The binder covered a two-part surface on an Asp23/Gls24 family envelope stress response protein from Bacillota: an exposed helical face and a neighboring loop rich in charged and polar side chains. The binder was an antibody Fv, made of a VH and a VL domain. All structures and outcomes described here came from a structural model, so they are plausible predictions that no experiment has checked.

Target sequence: MKEFVGGSCYVANEVIDTVIAQAAAKVEGVSQVRGYDAKNGRLKSHYDKLIQTESQDGHLITALTLSVSRDAVIKDVVYQAQVAIKEEVESMFGLVCDRVDVVVI

Starting Fv: VH: QVQLQESGPGLVQPSQSLSITCTVSGFSLKDNDVHWVRQSPGKGLEWLGVIQSDGDTDYNAAFISRLSISKDNSKSQVFFKMNSLQTNDTAIYFCVRDNSNKPTLDYWGQGTLVTVSA VL: DVLMTQTPLSLPVSLGDQASISCRSSQTWLLGFLLQYGEWYLQKPGQSPKLLIYKASNLDSGVPDRFSGSGSGTDFTLKISRVEAADLGVYYCFQNFLYPMTFGGGTKLEIK

Predicted complex (target, then binder):
Amino acid sequence: MKEFVGGSCYVANEVIDTVIAQAAAKVEGVSQVRGYDAKNGRLKSHYDKLIQTESQDGHLITALTLSVSRDAVIKDVVYQAQVAIKEEVESMFGLVCDRVDVVVI
Amino acid sequence: QVQLQESGPGLVQPSQSLSITCTVSGFSLKDNDVHWVRQSPGKGLEWLGVIQSDGDTDYNAAFISRLSISKDNSKSQVFFKMNSLQTNDTAIYFCVRDNSNKPTLDYWGQGTLVTVSA
Amino acid sequence: DVLMTQTPLSLPVSLGDQASISCRSSQTWLLGFLLQYGEWYLQKPGQSPKLLIYKASNLDSGVPDRFSGSGSGTDFTLKISRVEAADLGVYYCFQNFLYPMTFGGGTKLEIK
């Protein structure tokens, strides 16, 4: 269970991870977010081995695995995914996103 | 016009495997997902898993060690196999279409009763 | 897993009555995501479940307009303005937002 800094709102880990996956999936050049069913907007049953998020005291780190479109520049796509995830998590949940680790396949 | 029909064995002995074939018509397995759901007196309706249009699968964690879902797009058939049945696996088993235009389980097969007893 | 809790478990009515069935999700969604994916099914005796309502409030094709659905946060409600004999059976709520997808325990709508 995750908490907002300076408030009392309990958000399930699955909600935060869904937002992370959605943010990454919307980035141009990301073809797949592993553990995420982008067609239907759902986390897969085994997603917790593929999207790994930890938070403590209003701070969050996350790690995920992406595939990138054939013609995209990998470094640019990864950077945009990290930015998109950080911005969305901070704006929606009031958390501080310290690190987004990305594995490309 | 959309139809799904399950064909299964009816009676299964404990520890045996269950195989059910879902034959579909009125839609393409290349464009639609098919889910499996069972209904039992003890647990009500339980979602078991899905095979997606692209062939990817996802299973309920409670069943993942003994459940396999596959399909043949050209035959319009989805295959459900579950190993190591016990008496509490007695249920009606359904295949269900996921309508990709409204992500819902909109068309259900008639269901096939599977009884697990000696 | 998301727990879907239905109330009441049994709802005895007279034909023509208004009926109301509630479902509560164990998940809280700050952005209303669950509201977009909540569904209701009716299962008549000897039949498969049939979709009535999707995305909390949209009637499936062919469902009479005496049915309505609404939802706020974790709570979803199905209402029938005037119960007919064809409406008797077991109603299930369902969430399809997260795997594993989960059903409520059912509410039996039956004659007093």
């Amino acid at each position: 269970m995750k908490e907002f800094v300076g408030g009392s709102c309990y958000v399930a880990n699955e909600v935060i991870d869904t937002v992370i996956a959605q943010a990454a999936a919307k980035v141009e050049g990301v073809s797949q977010v592993r553990g995420y069913d982008a067609k239907n907007g759902r986390l897969k049953s085994h997603y917790d081995k593929l999207i790994q998020t930890e938070s403590q005291d209003g701070h969050l780190i996350t790690a995920l695995t992406l595939s990138v479109s054939r013609d995209a520049v990998i470094k640019d796509v990864v950077y945009q995914a990290q930015v998109a995830i950080k911005e969305e998590v901070e704006s929606m949940f009031g958390l501080v996103c310290d690190r987004v680790d990305v594995v490309v396949i | 016009q959309v139809q799904l029909q399950e064909s299964g064995p009816g009676l299964v002995q404990p520890s045996q495997s269950l195989s059910i074939t879902c034959t579909v018509s009125g839609f393409s397995l290349k464009d639609n997902d098919v889910h499996w759901v069972r209904q039992s007196p003890g647990k009500g309706l339980e979602w078991l898993g899905v095979i997606q249009s692209d062939g990817d699968t996802d299973y309920n964690a409670a069943f993942i060690s003994r459940l396999s879902i596959s399909k043949d797009n050209s035959k319009s058939q989805v295959f459900f196999k579950m190993n190591s049945l016990q008496t509490n696996d007695t249920a009606i088993y359904f295949c269900v279409r996921d309508n990709s235009n409204k992500p819902t389980l909109d068309y259900w097969g008639q269901g096939t009763l599977v009884t697990v007893s000696a | 897993d998301v727990l879907m809790t239905q109330t009441p478990l049994s709802l005895p009515v007279s034909l023509g009555d208004q009926a109301s069935i509630s479902c509560r999700s164990s998940q809280t969604w700050l952005l209303g995501f669950l509201l977009q994916y909540g569904e209701w099914y009716l299962q008549k005796p000897g039949q498969s479940p049939k979709l009535l309502i999707y995305k909390a409030s949209n009637l499936d094709s062919g469902v009479p307009d005496r049915f309505s659905g609404s939802g706020s946060g974790t709570d979803f409600t199905l209402k029938i303005s005037r119960v007919e004999a064809a409406d008797l059976g077991v109603y299930y709520c369902f969430q399809n937002f997260l795997y594993p997808m989960t059903f409520g325990g059912g509410t039996k709508l039956e004659i007093k």

Numbering runs sequentially along each chain rather than by an antibody scheme. Binder residues are marked VH or VL, and unmarked residues belong to the target.

In the starting model, VH faced the loop, forming salt bridges to Lys39, Arg42 and Lys44. The third complementarity-determining region (CDR) of VL reached both the loop and the helical residues Glu14 and Thr18. This design served as the first lead.

## Candidate 1

The calculation disfavored VH D58S + VH S100Y + VL L31W. In the starting design, VH Asp58 hydrogen-bonded to the side chain and backbone of Ser45, VH Ser100 rested against Lys39, and VL Leu31 against Met92. The candidate could not be placed reliably on the target, so its contacts were unknown. Serine may have been too short to reach Ser45, or the new aromatic rings too bulky.

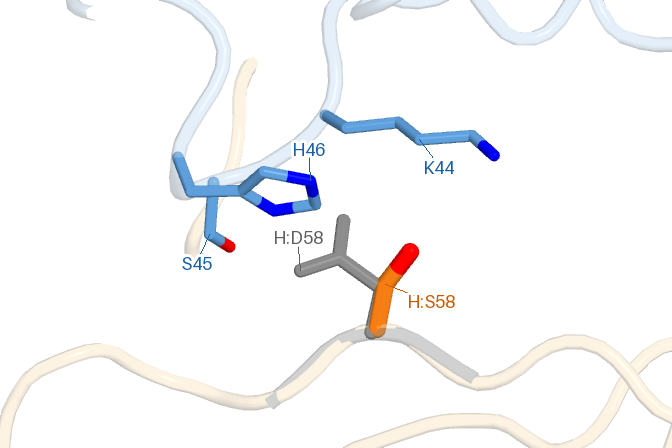
VH D58S near Lys44, Ser45 and His46, with the variant laid onto the earlier design's pose (old side chain gray, new side chain orange, target residues blue). In every panel, a dashed line is a polar contact in that particular model; the text follows the consensus of the predictions, so the two can differ.

## Candidate 2

VH D58H + VH P103E was strongly disfavored, and again no dependable pose emerged. VH Pro103, in CDR-H3, had only grazed Asn40 and Arg42, but proline restricts the backbone and may have shaped that CDR. Like the preceding candidate, this one also gave up the VH Asp58 carboxylate, which suggested, without proving, that its hydrogen bonds to Ser45 mattered.

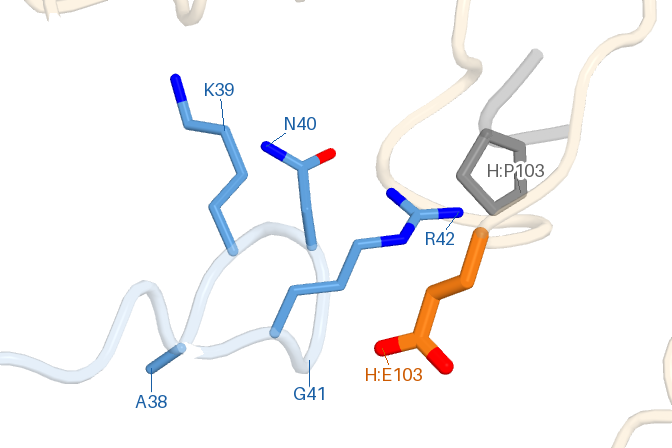
VH P103E beside the target stretch from Ala38 to Arg42.

## Candidate 3

The combination VH Y59R + VH D98Y + VL L31N was disfavored, and its position on the target was uncertain. VH Tyr59 had bonded to Ser45 through its backbone, which arginine could in principle also do. Tyrosine, however, could not replace the salt bridge from VH Asp98 to Arg42, and asparagine was a polar substitute for the leucine against Met92. The starting design remained the lead.

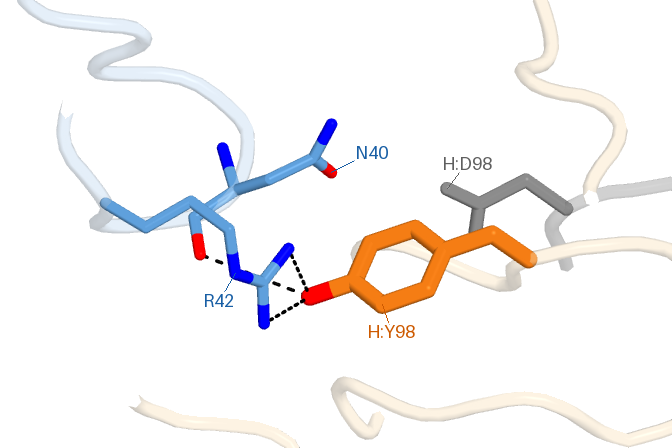
VH D98Y near Asn40 and Arg42.

## Candidate 4

VH Q52H + VH D98E was favored by the calculation and became the current lead. In CDR-H2, VH Gln52 had hydrogen-bonded to Asp37, whereas the histidine only brushed Asp37 and Lys44. In CDR-H3, VH Glu98 retained the salt bridge to Arg42. Its extra methylene may have let the carboxylate meet the arginine at a better angle, but the contacts showed no obvious gain.

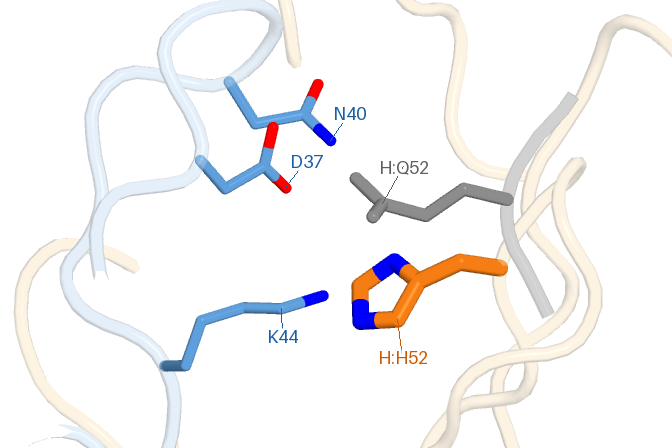
VH Q52H among Asp37, Asn40 and Lys44.

## Candidate 5

Relative to the new lead, VH H52Q + VH S53M was disfavored. Restoring glutamine recovered its hydrogen bond to Asp37, and VL Tyr99 gained one to the same residue. Meanwhile, VH Met53 merely lay against Lys39, where the serine had formed a hydrogen bond, and VH Ser100 lost its contact with that lysine. Additional bonds to Asp37 were therefore not enough, perhaps because of the losses around Lys39.

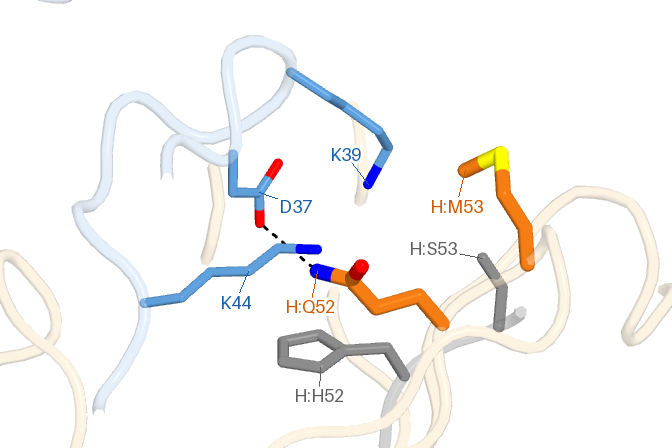
VH H52Q + VH S53M with Asp37, Lys39 and Lys44.

## Candidate 6

The calculation favored VH D33Y + VL Y37R, and both mutations were carried forward. VH Asp33, in CDR-H1, had formed a salt bridge to Lys39 and a hydrogen bond to Asn40, but it also sat close to the like-charged Asp37. Tyrosine instead hydrogen-bonded to Asp37 and packed against Asn40. VH His52 also gained a bond to Asp37, although VH Ser100 slipped off Lys39.

In CDR-L1, VL Tyr37 had bonded to the Gly41 backbone. The arginine bonded to the Asn40 backbone, while bringing positive charge near Arg42. Relief of the repulsion at Asp37 was a reasonable explanation for the gain, though neither mutation was tested alone.

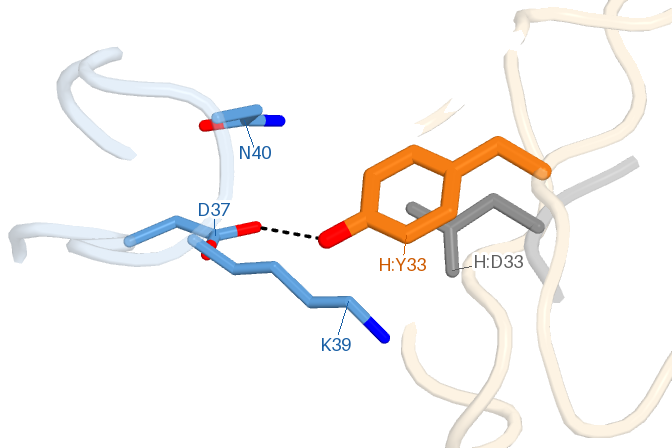
VH D33Y beside Asp37, Lys39 and Asn40.

## Candidate 7

With VH D56Y + VL N96Y, the design was heavily disfavored and had no credible pose. The first mutation removed the carboxylate that paired with Lys44. The second put a large ring on a residue whose backbone hydrogen-bonded to Arg42, and may have hindered that close approach.

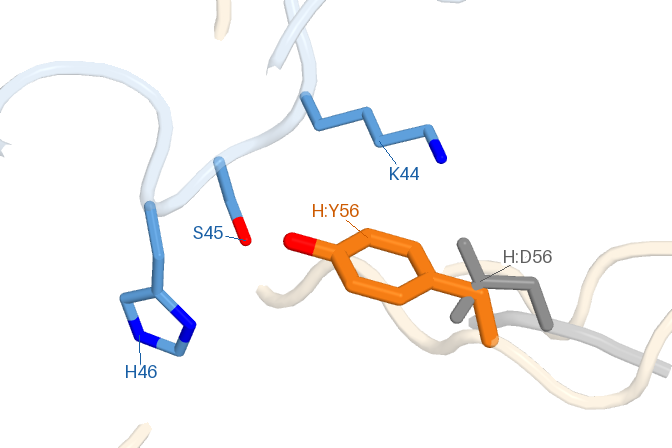
VH D56Y near Lys44, Ser45 and His46.

## Candidate 8

VL F33M + VL L98F was favored, replacing the current lead. VL Phe33 had packed against Val19, and the flexible methionine settled against Val15 and Thr18 instead. In CDR-L3, VL Leu98 had touched Glu14, while the larger phenylalanine covered both Glu14 and Val15. Better nonpolar coverage of the helix around Val15 probably outweighed the loss of a contact between VH Ile64 and His46.

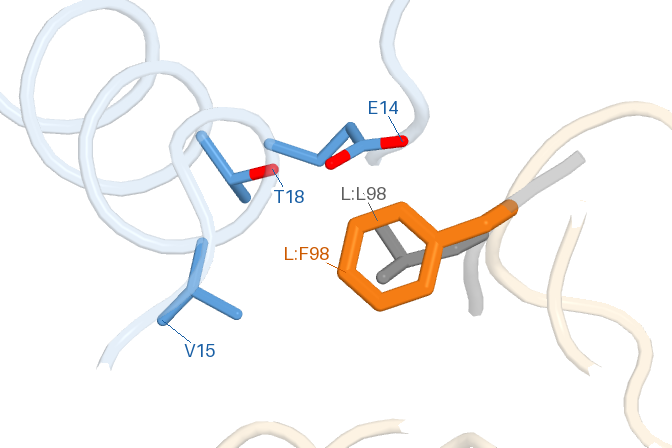
VL L98F against Glu14, Val15 and Thr18.

## Candidate 9

The calculation disfavored VH Y59W + VH S100G + VH P103G by a wide margin. VH Trp59 made a backbone hydrogen bond to Ser45, which the tyrosine barely reached in the current lead. However, VH Ser100, by then back against Lys39, became a glycine that hardly touched it, and VH Gly103 lost the proline's light contact with Arg42. The packing of VH Tyr33 on Asn40 and the bond from VH Ser53 to Lys39 also disappeared. Two new glycines may have left CDR-H3 too flexible to support its neighbors.

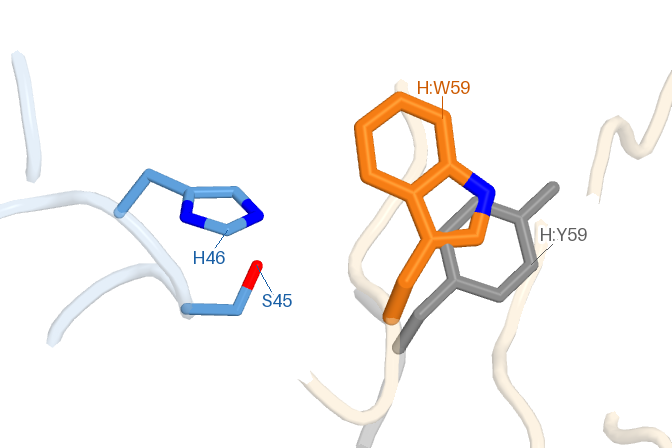
VH Y59W beside Ser45 and His46.

## Candidate 10

VH D31H + VL Y99A was also strongly disfavored, with no trustworthy placement on the target. VH Asp31 had been peripheral, just reaching Lys39. VL Tyr99, by contrast, had lain against Arg42, Lys44 and Ser45. An aromatic ring can pack along the long side chains of arginine and lysine, so trimming it to a methyl group was the likelier cause.

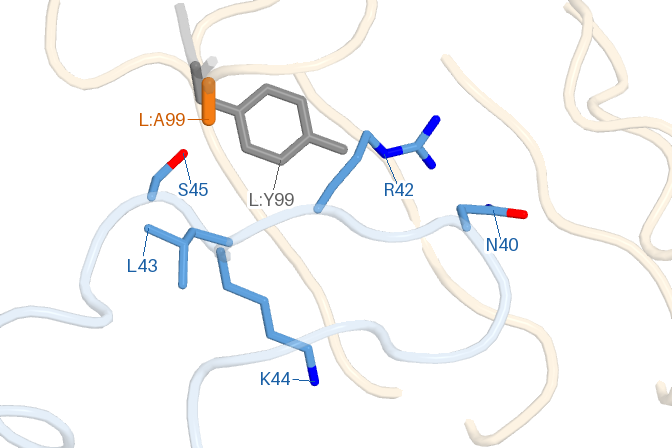
VL Y99A beside Asn40, Arg42, Leu43, Lys44 and Ser45.

## Candidate 11

The triple mutation VL G32E + VL R37T + VL N96G was favored by the calculation and became the current lead. VL Arg37 had by then lost any steady contact with the target, and neither the threonine nor either residue at VL position 32 made one. VL Gly96 kept the asparagine's backbone hydrogen bond to Arg42, which required no side chain. The contacts thus did not explain the gain, although a more negative CDR-L1 may have suited the basic target loop.

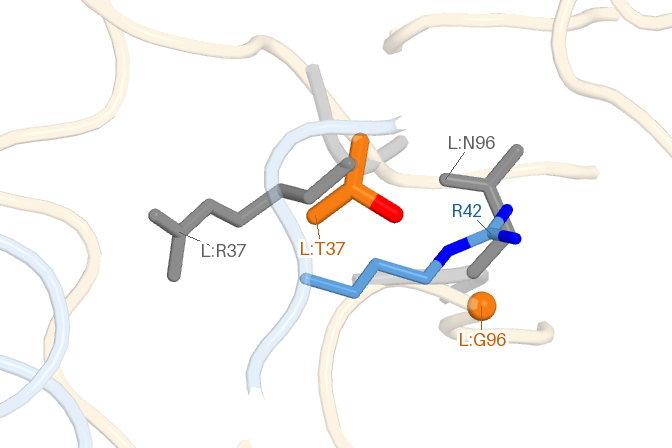
VL N96G + VL R37T near Arg42.

## Candidate 12

VH D56E + VH E98D + VL L35Y proved strongly disfavored, and the model found no convincing pose. Both acidic substitutions preserved charge but changed the reach of residues paired with Lys44 and Arg42, respectively. VL Leu35 had made no lasting target contact. Because aspartate at VH position 98 had formed the salt bridge in the starting design, its shorter length was not clearly responsible.

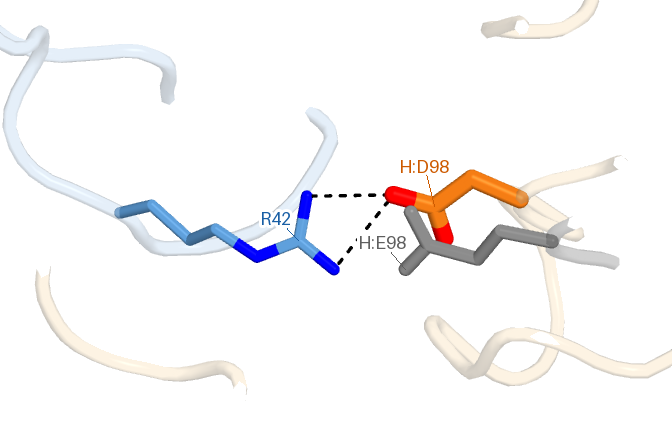
VH E98D near Arg42.

## Candidate 13

The calculation weighed heavily against VH D54S + VL F98H. Neither residue at VH position 54 steadily touched the target, although the mutation removed a negative charge. VL His98 remained against Glu14 but lost the phenylalanine's contact with Val15. A smaller, more polar ring appeared to suit this patch poorly, consistent with the earlier gain that accompanied phenylalanine.

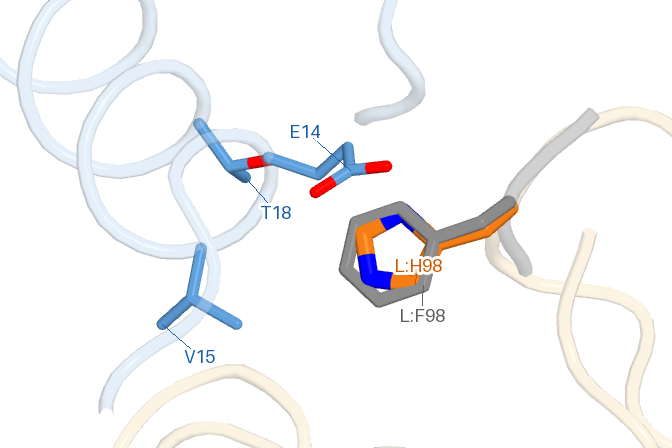
VL F98H with Glu14, Val15 and Thr18.

## Candidate 14

VH Y33P + VL F97D was sharply disfavored. VH Tyr33 now made only glancing contacts with Asp37, Asn40 and Arg42, and proline lost even these. VL Phe97 had packed against Thr18, whereas aspartate left the helix and scarcely reached Arg42. New packing of VL Trp29 against Val11 and Phe93 did not compensate. An added acid near the basic loop seemed a poor exchange for a ring on the helix.

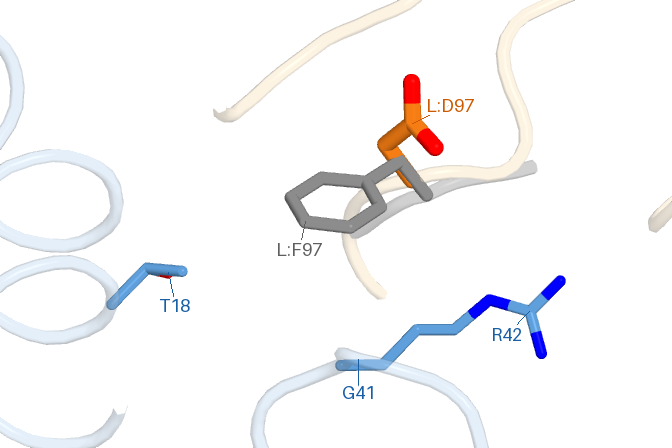
VL F97D near Thr18, Gly41 and Arg42.

## Candidate 15

VH E98M + VL L31I was strongly disfavored by the calculation. VL position 31 had no stable target contact before or after the change. Methionine resembles glutamate in length but has no charge, and VH Met98 only skimmed Asn40 and Arg42. The salt bridge vanished, as did the packing of VL Met101 against Arg42, pointing to the lost carboxylate as the probable cause.

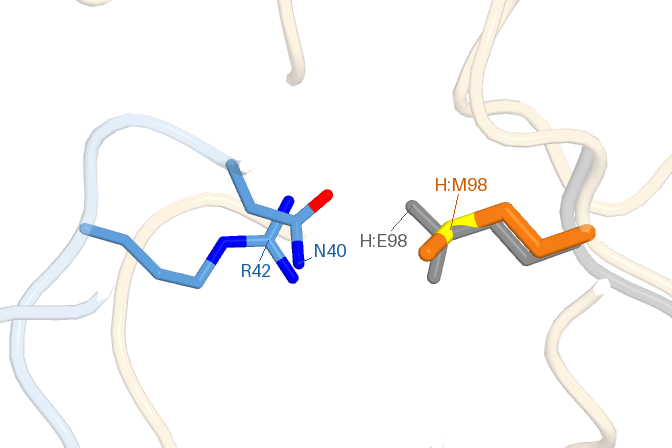
VH E98M near Asn40 and Arg42.

## The final design

Candidate 11 was the best overall. The calculation strongly favored it over the starting design and modelled its interface with confidence. It carried VH D33Y + Q52H + D98E and VL G32E + F33M + Y37T + N96G + L98F.

Final Fv: VH: QVQLQESGPGLVQPSQSLSITCTVSGFSLKDNYVHWVRQSPGKGLEWLGVIHSDGDTDYNAAFISRLSISKDNSKSQVFFKMNSLQTNDTAIYFCVRENSNKPTLDYWGQGTLVTVSA VL: DVLMTQTPLSLPVSLGDQASISCRSSQTWLLEMLLQTGEWYLQKPGQSPKLLIYKASNLDSGVPDRFSGSGSGTDFTLKISRVEAADLGVYYCFQGFFYPMTFGGGTKLEIK

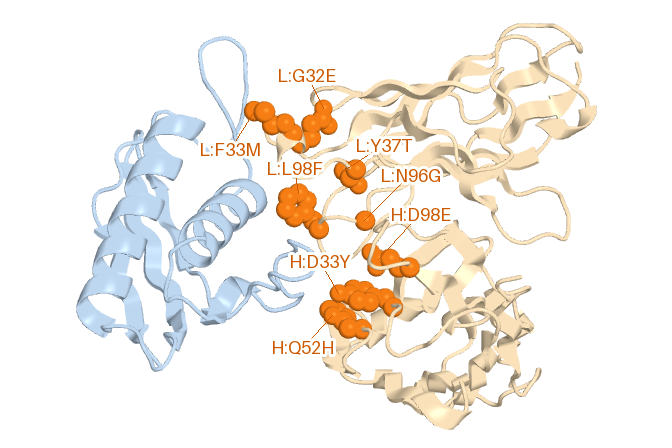
The whole final complex, with the target pale blue, the binder pale orange and side chains that differ from the start shown as orange spheres.

Because mutations were always tested in groups, preferences at single positions remained inferences. On the target loop, the predictions favored carboxylates facing the basic residues: VH Glu98 at Arg42, and VH Asp56 and VH Asp58 at Lys44, with VH Asp58 also hydrogen-bonding to Ser45. VL Tyr99 and VL Met101 supplied packing around these pairs, while backbone hydrogen bonds ran from VH Thr57 to Lys44 and from the compact VL Gly96 to Arg42. On the helix, the preference was for nonpolar aromatic rings, with VL Phe97 on Thr18 and VL Phe98 across Glu14 and Val15.

The changes to avoid were removing those carboxylates, shrinking VL Tyr99, making the helix-facing rings polar, adding bulk at VL position 96 and loosening CDR-H3 with glycines. Overall, the predictions favored a binder that placed acids at Arg42 and Lys44, kept them away from Asp37, and covered the adjacent helix with hydrophobic side chains.